Student: The target is a helix-turn-helix transcriptional regulator from Psychrobacter, possibly just one domain: MTTKEIKQIHDINPIGMMRAKQVLELVPFGRASLWKFAKSGQFPQPIRVTGGITAWRNQDVIDWLEAQSAANDAEV

The starting binder is a nanobody, numbered sequentially rather than by an antibody scheme: QVQLQESGGGLVQPGGSLRLSCAASGFTFSDYWMYWVRQAPEKGLEWVSTIMAKRNRAYYKDSVKGRFTVSRDNAKNTLYLQMNSLKPEDAAQYYCARQNPNIFSEDPYAYRGQGTQVTVSS

The predicted pose of the binder on its target:
Amino acid sequence: MTTKEIKQIHDINPIGMMRAKQVLELVPFGRASLWKFAKSGQFPQPIRVTGGITAWRNQDVIDWLEAQSAANDAEV
Amino acid sequence: QVQLQESGGGLVQPGGSLRLSCAASGFTFSDYWMYWVRQAPEKGLEWVSTIMAKRNRAYYKDSVKGRFTVSRDNAKNTLYLQMNSLKPEDAAQYYCARQNPNIFSEDPYAYRGQGTQVTVSS
């Protein structure tokens, strides 16, 4: 089993978009959960760009990561 | 302790409008993503809408897009759901929910209030 490094929020360019592979480098869950959480509204929903490509706004992923970090810090 | 109190439900005719409110306390409201979820009789919880903590961006279930608008007033610790063009299939108990810090939880909407009933009848 390979340990996956999670990038710091500060390393994410807030301008731009990322695809599922890049999102999965930033979050502690796998591809199936990514689509489940996006569909359920728990994670940012992606947008469809030209050619049927699905991507997430970097700003939305950053907002989610910051909120998740704040929520964990508020727990004992 | 997290407290959420929904209000504003009631009986409306198809095509009518309602505005739901959710008063929040016991946590720093502006730090959390907030959700509206609903439950019809003998059905599971259904996600309706999400609003981000710090950005003015929201997401909606496809069937409510264009009809429902979620908003928040962080100064008043209040979440809102404006529901227009209501349909019989929108009838449900509506709950506001706070982001769950446990991302692996089997109940992602565990932090929710008692709900408010929306009834749509012709």

Where do they meet?

Tutor: The site spans the target's helical residues around F37 to S40 and Q59 to E75, plus loop residues P28, F29, G41 to Q45 and R57. All three binder CDRs and framework W47 take part. Every structure and outcome we discuss is a computed prediction, unverified by measurement.

Student: Is the binder swap Y35→V likely to make it stickier?

Tutor: No, predicted binding is about unchanged. In CDR1, Y35 only grazes the target's G41 and Q42, and valine makes no lasting contact. The binder's backbone gains a hydrogen bond from Y60 to target Q45 and loses one from P101 to target Q68. The starting design remains our baseline, the best so far.

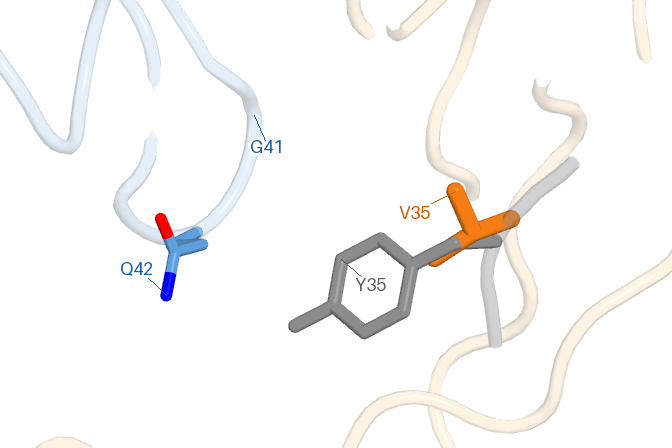
Y35→V near target G41 and Q42, with the old side chain gray, the new one orange and target residues blue. In every panel, a dashed line is a polar contact in that particular model; the text goes by what most predictions agree on, which may be fewer bonds.

Student: Does the D31→Y mutant enhance binding?

Tutor: Yes, it enhances predicted binding and becomes the baseline. The CDR1 aspartate has no stable partner, whereas tyrosine rests against target A74. A ring plausibly suits that small nonpolar side chain better than a charge does.

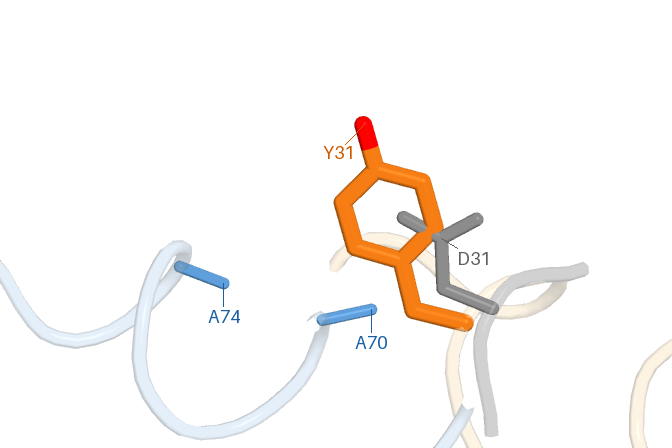
D31→Y beside target A70 and A74.

Student: Does W33→P raise, lower or preserve binding?

Tutor: It roughly preserves modelled binding, so W33 stays. This CDR1 tryptophan covers target P44, W64 and A67, while proline reaches only A67. Neighbors may compensate: binder M52 trades target D63 for W64, and binder Y60 gains a backbone hydrogen bond to target Q45.

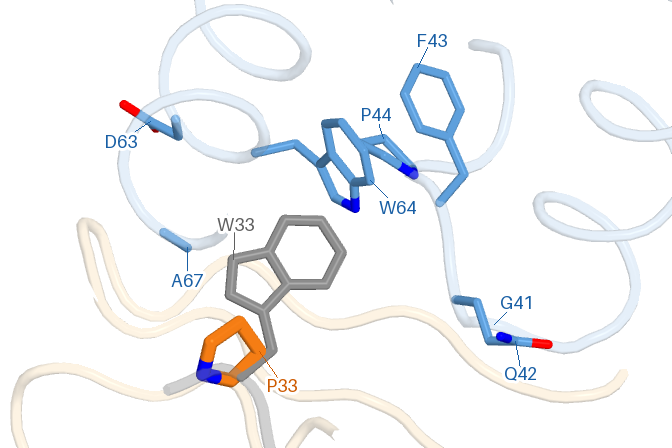
W33→P with target residues including P44, W64 and A67.

Student: Does binding rise after M52→W?

Tutor: Yes, it is predicted to rise, and the swap is kept. In CDR2, methionine lies against the target's acidic D60 and D63. Tryptophan instead meets target F43, P44 and W64, while binder W33 gives up P44. That nonpolar patch seems a good match for a broad aromatic ring.

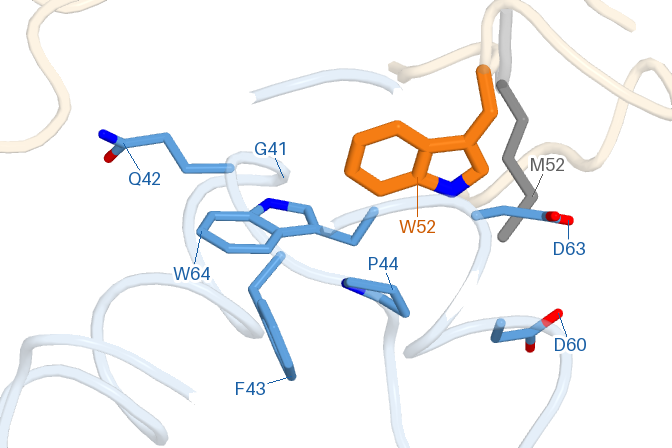
M52→W among target residues including F43, P44, D60, D63 and W64.

Student: Is I103→W an improvement?

Tutor: No, it is a large predicted regression. In CDR3, I103 nestles against target P28, F29 and W64. Tryptophan keeps the first two but exchanges W64 for F37, and binder P101 loses its backbone hydrogen bond to target Q68. The extra bulk may displace the loop.

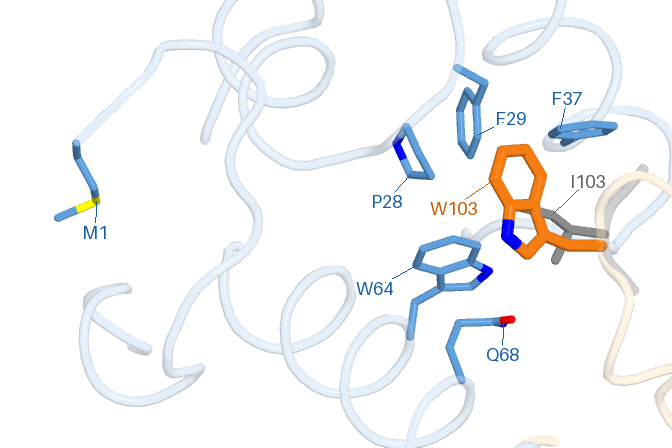
I103→W with target residues including P28, F29, F37, W64 and Q68.

Student: Is Y109→F likely to make the binder stickier?

Tutor: No, it is expected to be less sticky. Y109 in CDR3 hydrogen-bonds to the backbone of target S40, which phenylalanine merely brushes. Since the swap removes only the hydroxyl, that bond probably matters.

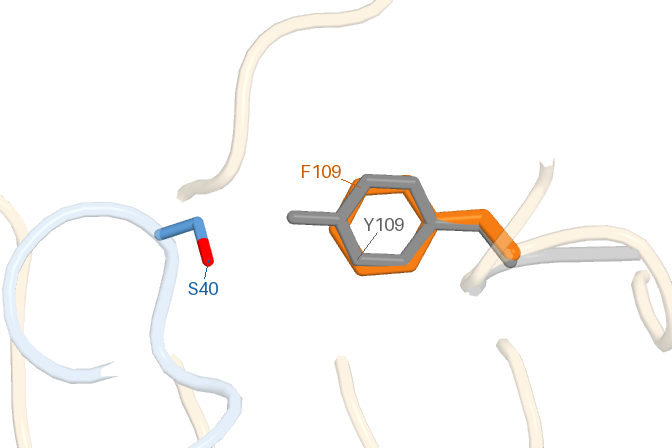
Y109→F next to target S40.

Student: Does P101→A enhance binding?

Tutor: No, computed binding is essentially unaltered, and the baseline keeps proline. Either CDR3 residue touches target A71 and E75 and hydrogen-bonds to target Q68. That bond uses the binder's backbone, which may explain why the proline ring is dispensable.

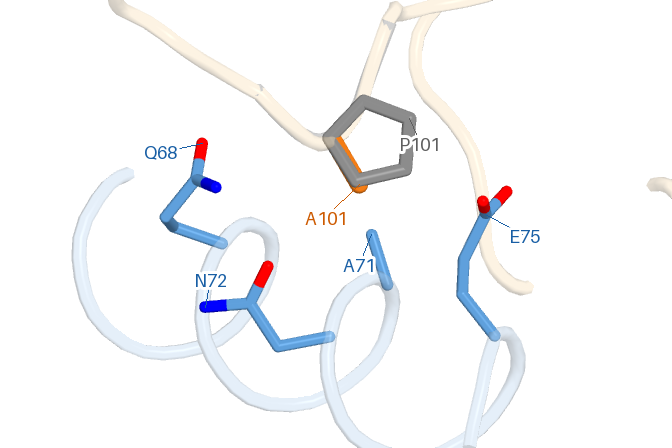
P101→A alongside target Q68, A71, N72 and E75.

Student: Does Y109→E raise, lower or preserve binding?

Tutor: It lowers predicted binding sharply. Glutamate loses the bond to target S40 and finds no steady replacement, while binder Y35 loses contact with target Q42. Compared with phenylalanine, it also sacrifices the ring and adds a charge, either of which could deepen the loss.

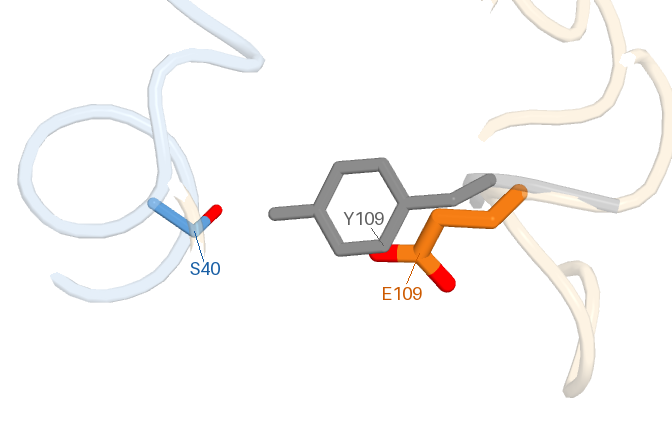
Y109→E next to target S40.

Student: Does binding rise after Y59→V?

Tutor: No, modelled binding falls steeply. Y59 in CDR2 lies against target P44 and Q45 and hydrogen-bonds to target D60. Valine, short and nonpolar, just skims Q45. Binder W52 also slips from target F43 and W64 to D60, and new contacts from binder W33 apparently cannot compensate.

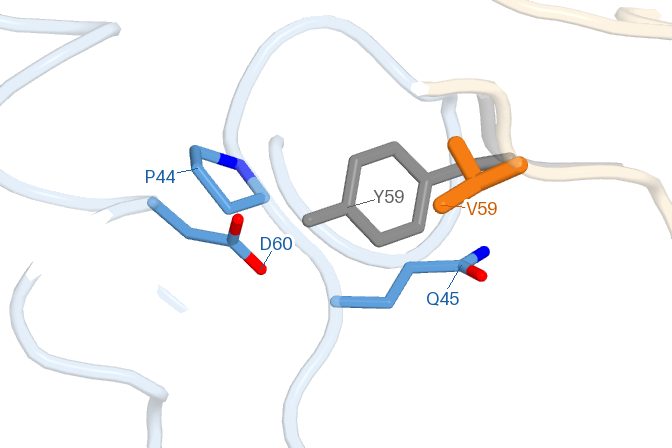
Y59→V with target P44, Q45 and D60.

Student: Does Y59→R represent an improvement?

Tutor: No, the prediction is a large regression. Arginine still touches target Q45 and forms a salt bridge with D60, but loses P44 and approaches the target's R57. Repulsion between those positive charges may outweigh the bridge.

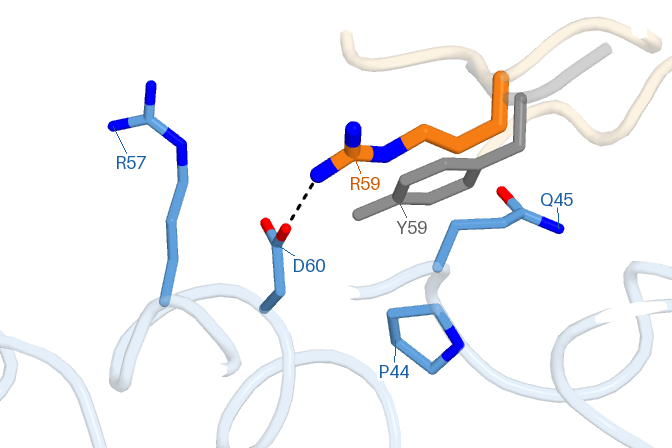
Y59→R with target P44, Q45, R57 and D60.

Student: Is Y31→F likely to make the binder stickier?

Tutor: No, it is predicted to be about as sticky, so Y31 stays. Phenylalanine gives up target A74 and only grazes A67. Tyrosine's earlier benefit may therefore come from adding a ring or removing aspartate, more than from that particular contact.

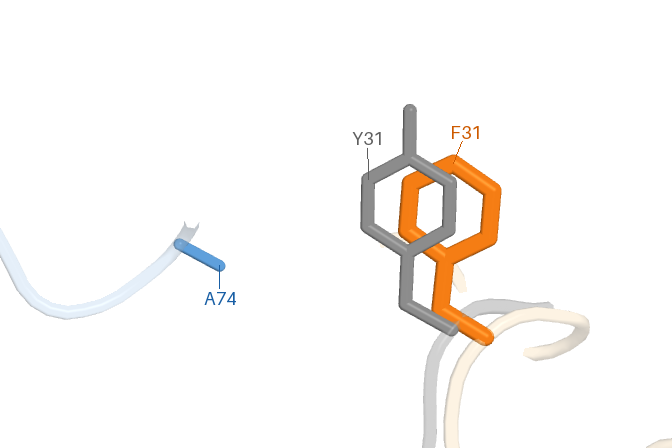
Y31→F near target A74.

Student: Does the Y59→N mutant enhance binding?

Tutor: Yes, it enhances computed binding and becomes the baseline. Asparagine drops tyrosine's contacts with target P44 and D60, but stays against Q45 and hydrogen-bonds to its backbone. Binder W52 also gains target Q42. This position seems to favor a neutral hydrogen-bonding side chain, which tyrosine and asparagine offer and valine and arginine do not.

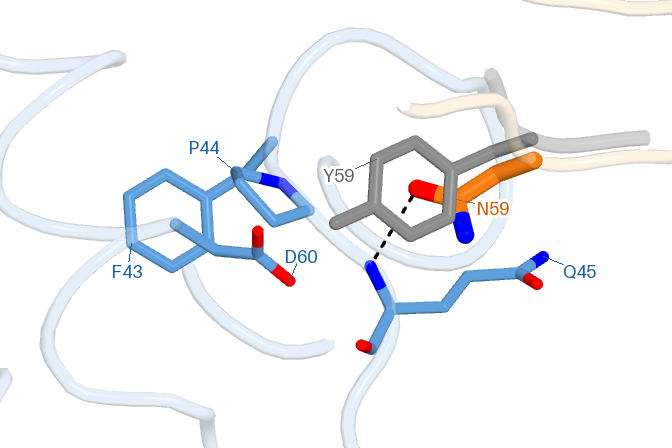
Y59→N with target F43, P44, Q45 and D60.

Student: Does R55→G raise, lower or preserve binding?

Tutor: It lowers expected binding. R55 in CDR2 leans on target Q59 and D63, forming a salt bridge with the latter, and glycine holds neither. Binder W52 also leaves target Q42, F43 and W64 for D60, as binder W33 picks up target P44 and D63. Both the missing bridge and a looser loop could contribute.

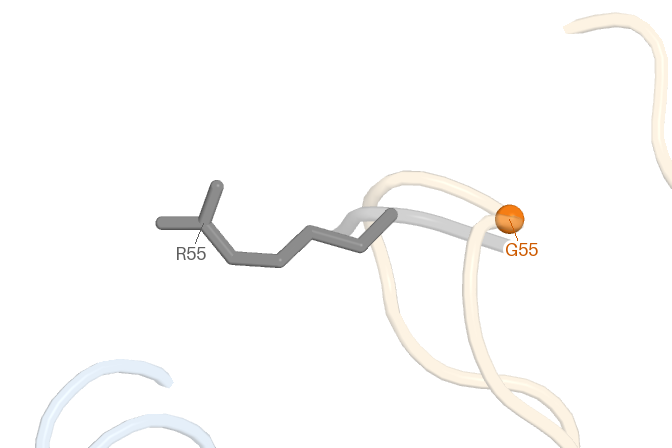
R55→G, with the old binder overlaid on the new pose and no target residue near enough to draw.

Student: Does binding rise after Y35→D?

Tutor: No, it is predicted to fall a long way. In this baseline Y35 rests on target Q42, while aspartate scarcely reaches G41. Binder W52 and W33 change partners just as with R55→G. Valine is tolerated here, albeit in an earlier baseline, so the charge may be more costly than the missing ring.

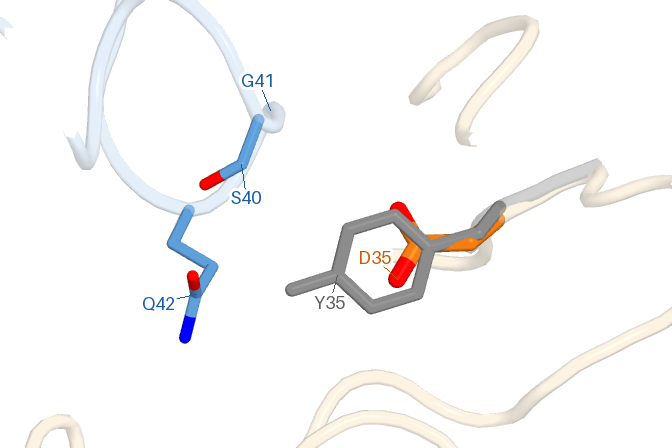
Y35→D beside target S40, G41 and Q42.

Student: Is T50→N an improvement?

Tutor: No, it is a large computed regression. Both CDR2 residues hydrogen-bond to the backbone of target G41, so that contact doesn't explain it. Binder Y35 and W52 lose their packing against target Q42, and binder W47 loses target K39, though other contacts form. Perhaps the longer side chain crowds its neighbors.

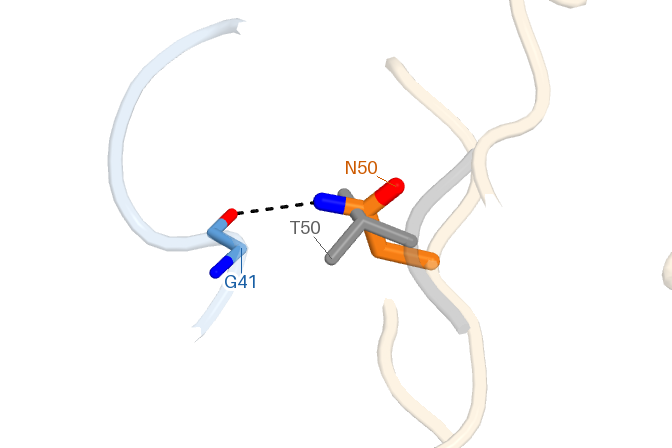
T50→N next to target G41.

Student: Is R57→K likely to make the binder stickier?

Tutor: No, it is predicted to be far less sticky. Both CDR2 side chains form a salt bridge with target D60 and sit near the target's own R57, and lysine even adds packing against D60. Those contacts leave the loss unexplained. It may be indirect: among other shifts, binder W52 loses target Q42 and F43, and binder W47 loses target K39.

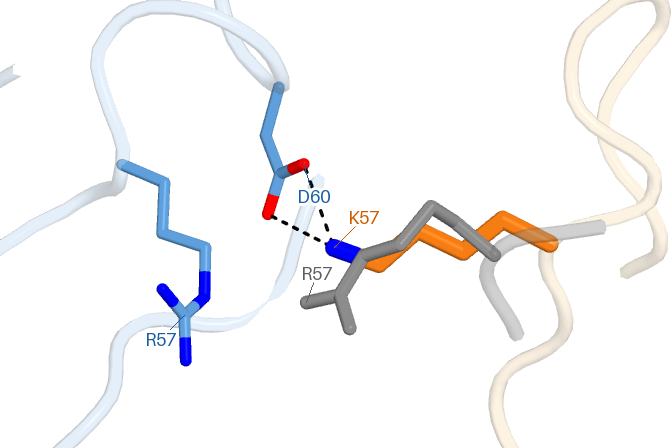
Binder R57→K with target R57 and D60.

Student: Which design comes out best overall?

Tutor: The one carrying D31→Y/M52→W/Y59→N, which has a confidently modelled interface and is predicted to bind far better than the start. Its sequence is: QVQLQESGGGLVQPGGSLRLSCAASGFTFSYYWMYWVRQAPEKGLEWVSTIWAKRNRANYKDSVKGRFTVSRDNAKNTLYLQMNSLKPEDAAQYYCARQNPNIFSEDPYAYRGQGTQVTVSS

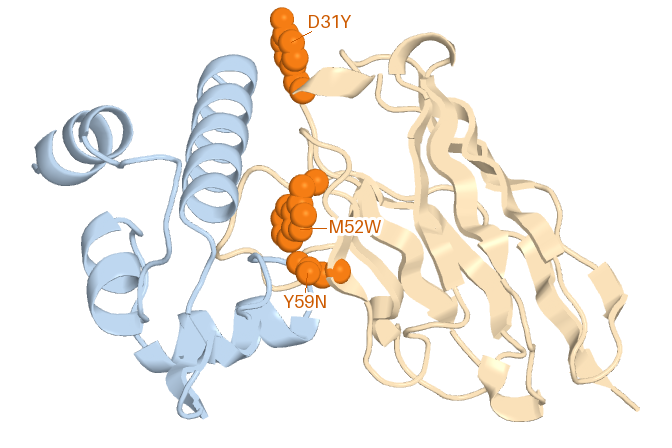
The final complex, with the target pale blue, the binder pale orange and side chains that differ from the start as orange spheres.

Student: So what does this target want from a binder?

Tutor: The predictions favor a large aromatic at binder position 52, covering target Q42, F43, P44 and W64. Several weaker mutants lose part of that contact. Around it, they favor neutral side chains that hydrogen-bond to the target's backbone: binder Y109 to S40, binder T50 to G41 and binder N59 to Q45.

They also favor binder arginines at 55 and 57, paired with target D63 and D60, a compact hydrophobic residue at 103 against target F29 and W64, and an aromatic over aspartate at 31. Binder positions 33 and 101 each tolerate the one swap tried.

In the binder, the predictions argue against acids at 35 or 109, removing the hydroxyl at 109, valine or arginine at 59, glycine at 55 and tryptophan at 103. Even the mild-looking T50→N and R57→K are best avoided, since each keeps its polar contact yet sharply lowers predicted binding.